# Fitting a minibinder to kynureninase

The surface this binder covers is mostly helical, with a bit of adjoining loop, and it mixes aromatic and aliphatic side chains with charged ones. It belongs to kynureninase from unclassified Anaerolineae. All the structures and binding effects discussed here are predicted by computation, and none has been measured.

Target sequence: MQTFSPSRSFALNAALDPLLDAGLERMRRKSILLTDYLTYLTDTILVPLGFELGSPRDFERRGSHVSLRHPDAYCVIRALVDEMNVIPDFREPDNIRFGLAPLYTTFAEVWDTVDRIRTVIVEKRHEKYSRERLAVT

Starting binder, 75 residues: QSRFEQEKEWATFFLEEHLFDLKAEGKGDSANAKAIEKYKKKLEEAEDEEELKAAMRAFSEKFPQFRKGLEPLLQ

Predicted complex (target, then binder):
């Protein structure tokens, strides 16, 4: 079994680890910057429109997601999905949650997302949707 | 933690993201990669909002695909 010793497997993994480590570190840094950027845009653009930040500002507690709160969150999400091609998660009762996958998400897309949320509110596109709540919950 | 420092960090990362992509494609020594490094240095050396915005505008003209993502920083 000397020809397939763990030492040779470890040496091969060591040759690949620096590229993987560099990629993971860059993705983590990008995730921090993306979520900080969305938080900044929320504070400057969305809070005046009735939103609140619903997640910790510290990345270590938050991770690569940012949550917003809005009293009409369900209807805002309906408008985003149906009219704006933006697909966040809805969390009861008023939470809109964005996952910012660093491999796929760009800063331009974060800006576009915030601009589309602003458009939904300013143009009142959310108001044509029903906040249906079953009487049985 | 000022808006100036945040804008500089985000603009710098925009350029680093592009540079990383070029390096991953084997184009790290290309004219585009060298241009991105030049603008990154200009952003890092900016001492006020006016210098930072001038560098960001010049970068956006060279690389128009970033202009929309930088628009709120160019106000």
């Amino acid at each position: 079994m000397q020809t397939f010793s763990p030492s040779r497997s470890f040496a091969l993994n060591a040759a690949l680890d620096p590229l993987l480590d560099a990629g993971l570190e860059r993705m983590r840094r990008k995730s921090i910057l993306l979520t900080d950027y969305l938080t900044y845009l929320t504070d400057t653009i969305l809070v005046p429109l009735g939103f609140e930040l619903g997640s910790p500002r510290d990345f270590e507690r938050r991770g690569s997601h940012v949550s917003l709160r809005h009293p009409d969150a369900y209807c805002v999400i309906r408008a985003l999905v149906d009219e704006m091609n933006v697909i966040p998660d809805f969390r009861e009762p008023d939470n809109i949650r964005f996952g910012l996958a660093p491999l796929y998400t760009t800063f331009a897309e974060v800006w576009d997302t915030v601009d589309r949320i602003r458009t939904v509110i300013v143009e009142k596109r959310h108001e044509k949707y029903s906040r249906e709540r079953l009487a049985v919950t | 933690q000022s808006r100036f420092e945040q804008e500089k960090e985000w603009a710098t990362f925009f350029l680093e993201e592009h540079l990383f992509d070029l390096k991953a494609e084997g184009k790290g020594d290309s004219a585009n990669a060298k241009a991105i490094e030049k603008y990154k240095k200009k952003l890092e050396e900016a001492e006020d909002e006016e210098e930072l915005k001038a560098a960001m505008r010049a970068f956006s003209e060279k690389f128009p695909q970033f202009r929309k993502g930088l628009e709120p920083l160019l106000q």

Each variant carries one mutation and is compared with the template, meaning the best design so far. The starting binder cannot be placed on the target with confidence.

## The binder's helices 1 and 4

What does E17Y do, putting an aromatic ring in place of an acid on the binder's helix 1?

Result: The variant ranks lower. Neither it nor the template has a reliable placement, so contacts cannot tell us why.

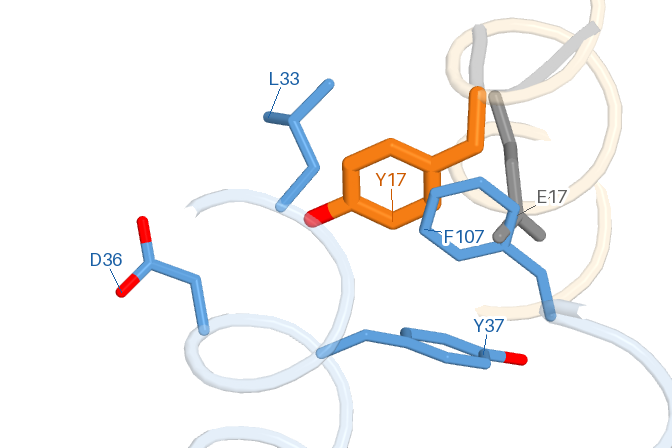
E17Y, with the old binder laid onto the new pose, shows the old side chain in gray, the new one in orange and target residues L33, D36, Y37 and F107 in blue. In every panel, a dashed line is a polar contact in that particular model; the text goes by what most predictions agree on, which may be fewer bonds.

How about W10Y, which trades one aromatic residue for another on the same helix?

Result: This also ranks lower. Tyrosine offers less ring surface than tryptophan, which may matter, but the pose stays uncertain.

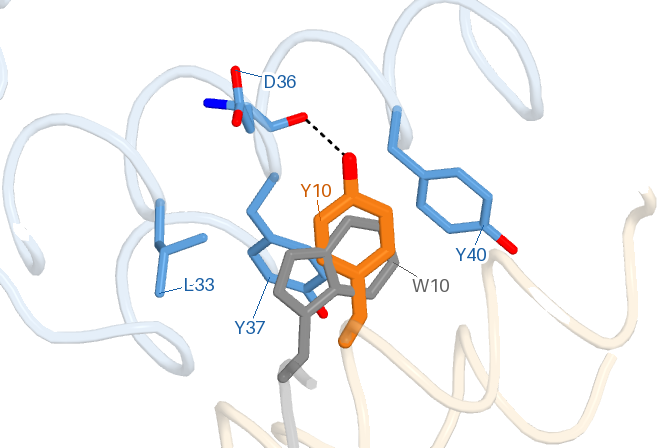
W10Y is shown with target residues L33, D36, Y37 and Y40.

What follows from F14E, which turns a hydrophobic position on helix 1 into a charged one?

Result: The ranking hardly moves, and the template stays. Without a dependable pose for either design, we learn little about what the binder's F14 does.

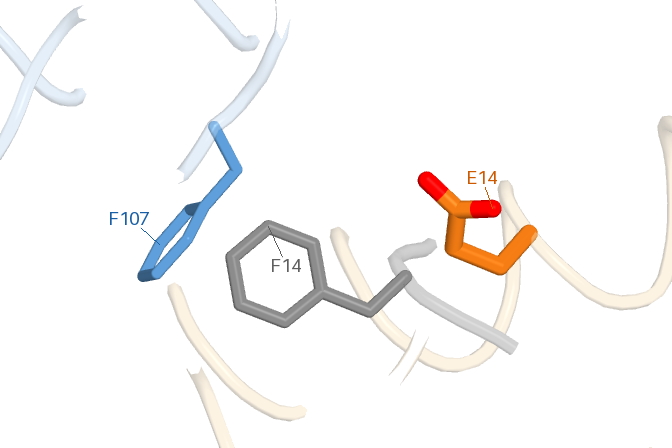
F14E is shown beside target F107.

What if E17K reverses the charge at binder position 17?

Result: Lysine ranks lower than glutamate. Both tyrosine and lysine remove a negative charge, so an acid may be preferred here, though there are no trustworthy contacts to check this against.

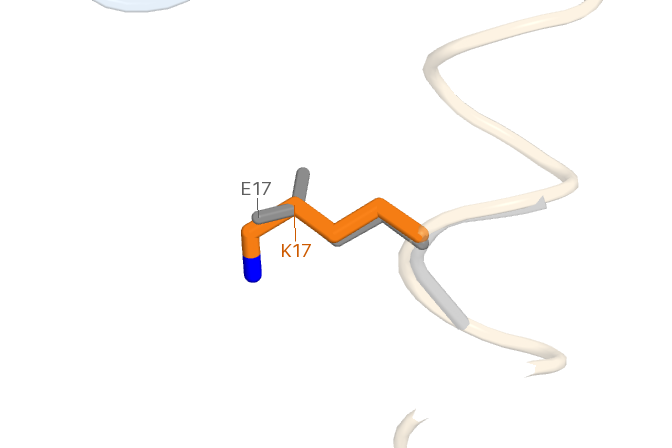
E17K is shown with the old binder laid onto the new pose and no target residue near enough to draw.

Over on helix 4, how does G69S fare, adding a small polar side chain?

Result: It ranks about level with the template and is not kept. The binder's placement remains unresolved.

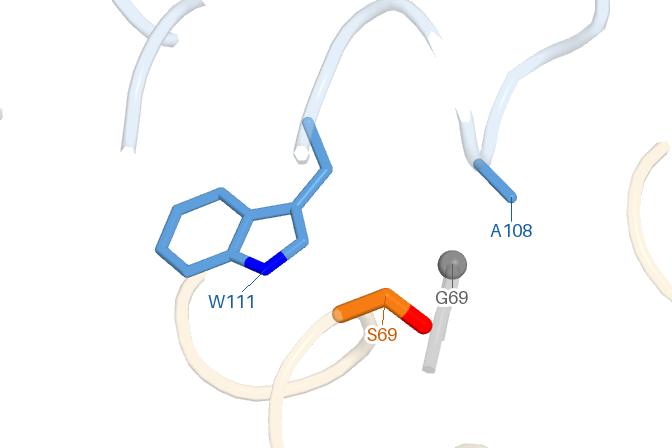
G69S is shown with target A108 and W111.

## Around the target's R26

What happens when F20E replaces a ring on helix 1 with an acid?

Result: The variant ranks far higher and becomes the template. The binder now has a credible pose, yet its E20 only grazes the target's R26, too little to explain so large a gain. Perhaps a negative charge suits this basic neighborhood, or the phenylalanine encouraged competing arrangements.

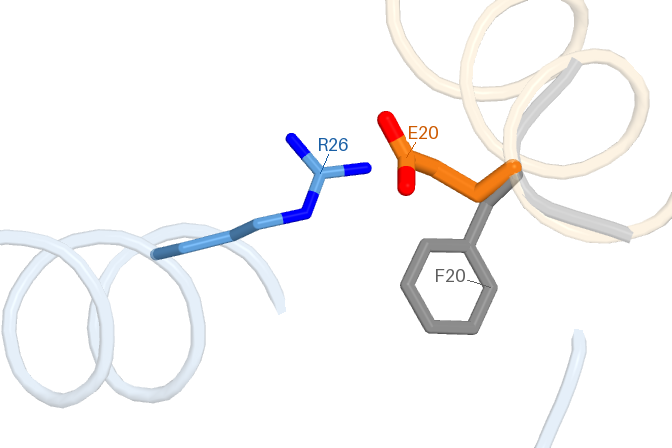
F20E is shown near target R26, with the old binder laid onto the new pose.

With E20 in place, what comes of E16Y, about a helical turn away?

Result: It ranks far lower. The binder's E16 lay against the target's R26 and formed a salt bridge with it, and with tyrosine the whole pose becomes uncertain again. Losing the charge while adding a bulky ring may be what unsettles it.

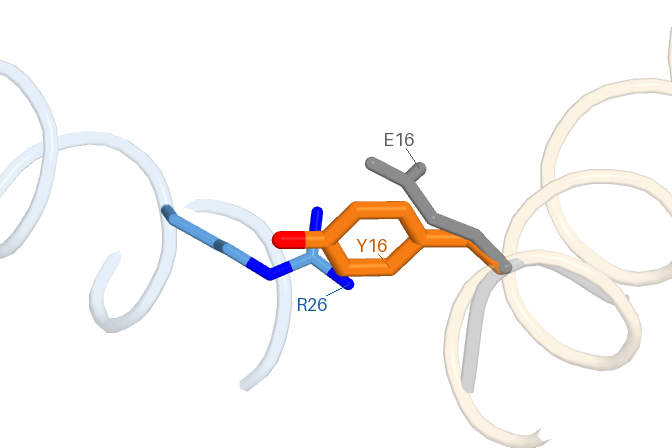
E16Y is shown near target R26, with the variant laid onto the earlier design's pose.

And F13Y, which adds just a hydroxyl to a ring on helix 1?

Result: The ranking is essentially unchanged, so phenylalanine stays. The binder's F13 rests against target R26, K30, L33 and F107, whereas tyrosine keeps only L33, which suggests that those other contacts contribute little. The salt bridge from binder E16 to target R26 also disappears, so its loss alone probably does not explain E16Y.

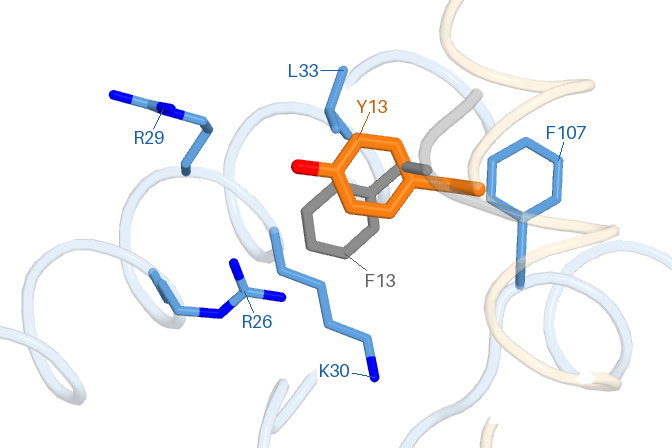
F13Y is shown among target R26, R29, K30, L33 and F107.

## The target's aromatic patch and adjoining loop

On helix 4, what is the effect of shortening a lysine with K68A?

Result: Alanine ranks lower. The binder's K68 lay against target W111 and formed a salt bridge with target D112. Alanine keeps the backbone hydrogen bond to W111 but gives up the packing and the charge pairing, a plausible source of the decline.

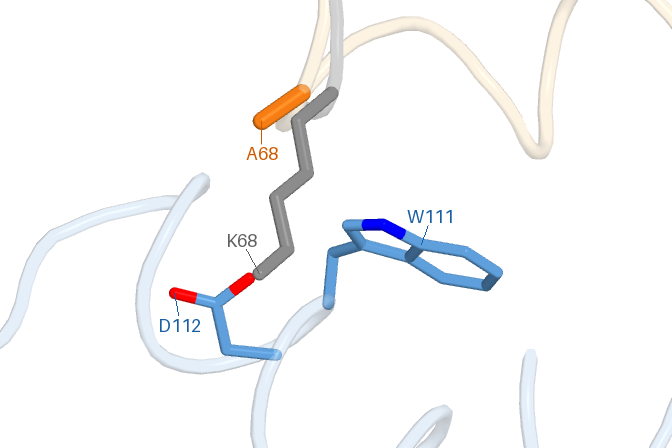
K68A is shown with target W111 and D112.

How does W10Y fare on a template that carries E20?

Result: Here it ranks far lower. The binder's W10 nestles among target L33, D36, Y37, Y40 and F107 and donates a hydrogen bond to the backbone of L33. With tyrosine, no reliable pose remains. An indole combines a broad face with a ring NH, and tyrosine probably cannot reproduce that geometry.

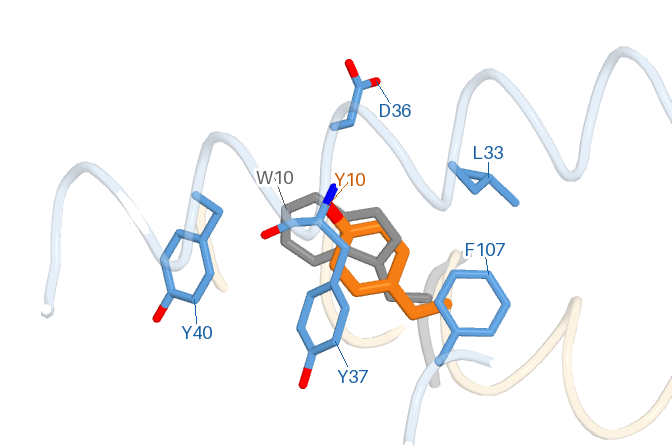
W10Y is shown amid target L33, D36, Y37, Y40 and F107.

What about E17D, which keeps the charge on helix 1 but shortens the side chain by one carbon?

Result: Aspartate ranks far higher and joins E20 in the template. The binder's E17 formed a salt bridge with target K30 and leaned on target F107. D17 keeps that bridge, touches target T106 and hydrogen bonds to the backbone of F107. The shorter acid seems to put its carboxylate where it can serve both the lysine and the backbone. The gain comes even though binder K68 loses its salt bridge to target D112.

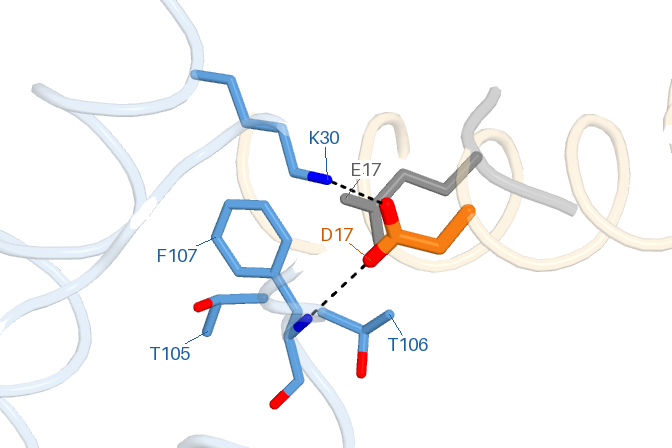
E17D is shown with target K30, T105, T106 and F107.

On this template, what does K68G do by removing a helix 4 side chain altogether?

Result: The design ranks far lower. Glycine retains the lysine's backbone hydrogen bond to target W111. Elsewhere, binder G69 gains a backbone hydrogen bond to target Y37, and binder W10 loses touch with target F107. These shifts do not readily explain the size of the drop; glycine's flexibility may loosen the helix.

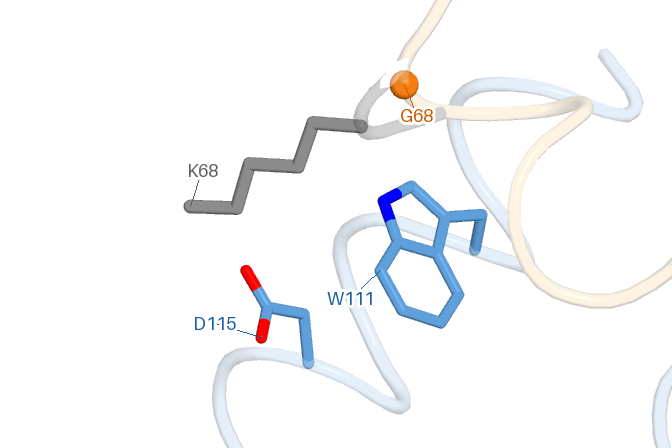
K68G is shown beside target W111 and D115.

Suppose W10R puts a long, positively charged side chain on helix 1: where does that rank?

Result: It ranks lower than the template. Arginine still reaches target L33 and F107, but loses tryptophan's hydrogen bond and its contacts with target D36, Y37 and Y40. Among other rearrangements, binder R3 leaves target Y40 and binder F14 leaves target A108, while binder E9 meets target R29. A narrow, flexible chain appears to cover this patch less well than a flat ring system.

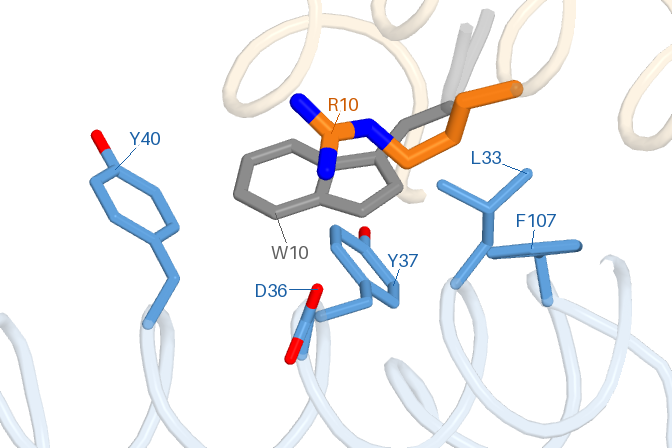
W10R is shown with target L33, D36, Y37, Y40 and F107.

What happens when G69V introduces a branched hydrophobic side chain on helix 4?

Result: Valine ranks far lower. The binder's G69 only brushed target W111, while valine presses against target Y37, F107 and A108 and makes a backbone hydrogen bond to Y37. Some contacts appear elsewhere, including a salt bridge from binder D17 to target R26, but binder E9, F14 and D17 lose their packing against target L33, A108 and T106, respectively. Serine was tolerated in the starting design, so valine's greater bulk may be shifting helix 1 out of place.

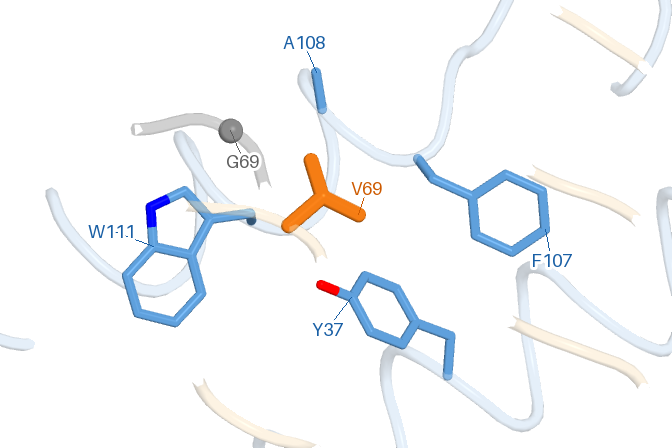
G69V is shown among target Y37, F107, A108 and W111.

And if W10V keeps binder position 10 hydrophobic but makes it compact?

Result: This variant ranks far lower. Valine touches only target L33 and F107, and its side chain cannot donate tryptophan's hydrogen bond. Binder R3 and L73 also come away from target Y40 and Y37, respectively, despite new contacts such as binder F14 with Y37. Taken with tyrosine and arginine, this suggests that the site favors the indole's particular size and shape.

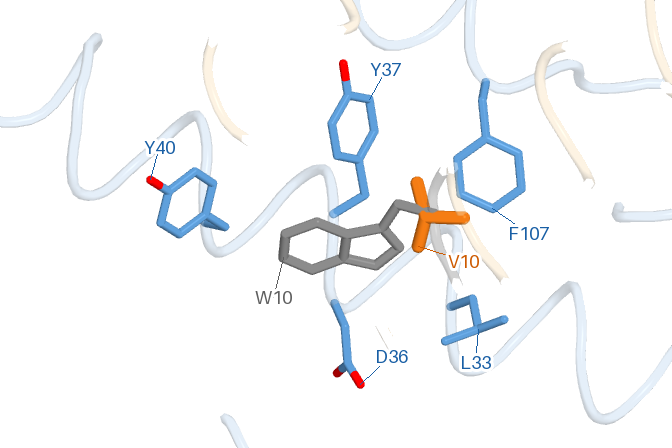
W10V is shown against target L33, D36, Y37, Y40 and F107.

## Beside the target's F107 and W111

What does F13A bring, cutting a ring on helix 1 down to a methyl group?

Result: Alanine ranks higher and is carried forward. The binder's F13 touched target R26, K30, L33 and F107, while A13 touches only F107, which binder W10 no longer contacts. The lost contacts do not account for a gain. Alanine favors helices and may let its neighbors settle more comfortably, a reading consistent with F13Y, which kept the bulk and left the ranking level.

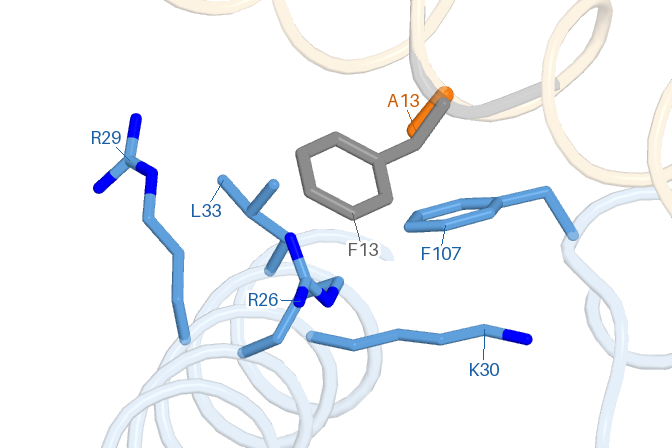
F13A is shown with target R26, R29, K30, L33 and F107.

What comes of shortening an acid on helix 4 with E71D?

Result: The variant ranks lower, and glutamate stays. The binder's E71 lay against target W111, whereas aspartate makes no lasting contact with the target. Binder W10 regains target F107, but that apparently does not make up for the lost reach.

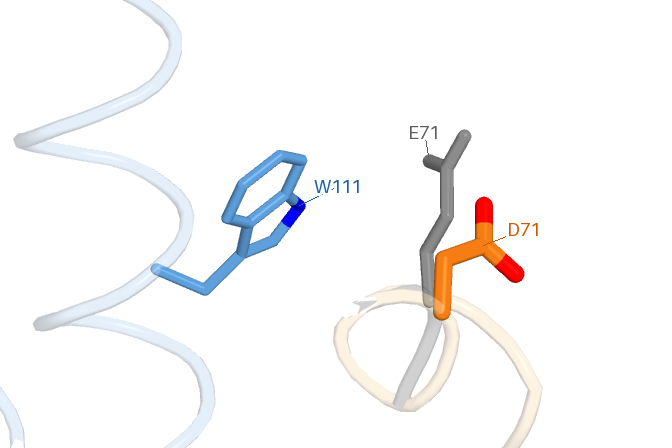
E71D is shown beside target W111.

## The whole interface

The best design carries F13A, E17D and F20E. It ranks far higher than the starting binder, and its interface is predicted with confidence.

Final sequence: QSRFEQEKEWATAFLEDHLEDLKAEGKGDSANAKAIEKYKKKLEEAEDEEELKAAMRAFSEKFPQFRKGLEPLLQ

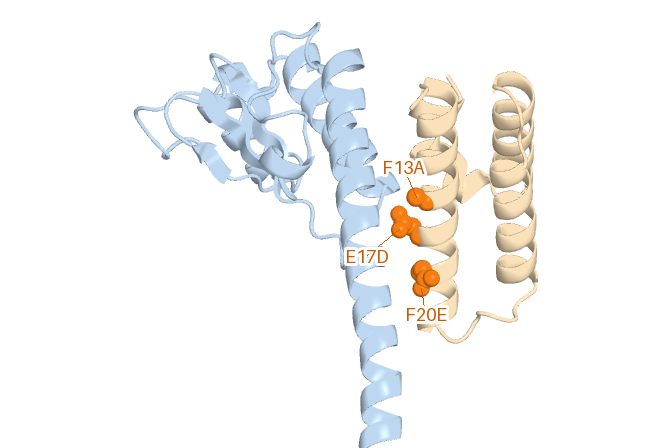
The whole final complex is shown with the target in pale blue, the binder in pale orange and the side chains changed by F13A, E17D and F20E as orange spheres.

So what does this target want from a binder? On helix 1, the predictions favor tryptophan at position 10, spread across target L33, D36, Y37 and Y40 and hydrogen bonded to the L33 backbone. They favor the short acid aspartate at 17, pairing with target K30 and the backbone of target F107, along with alanine at 13 and glutamate over phenylalanine at 20. Around these, binder F14 covers target F107 and A108, binder E9 pairs with target R29, and binder R3 rests on target Y40.

On helix 4, the predictions favor lysine at 68, whose backbone bonds to target W111, little bulk at 69, and glutamate's reach toward W111 at 71. Binder P72 sits against target L41 and W111, and binder L73 against target Y37, though no variant tests either position.

The predictions argue against replacing the binder's W10, putting tyrosine at 16, giving up the acid at 17, shortening 68 or 71, or crowding 69 with valine. On this surface, modelled binding seems to depend more on how well each side chain fits than on how much of the target it touches.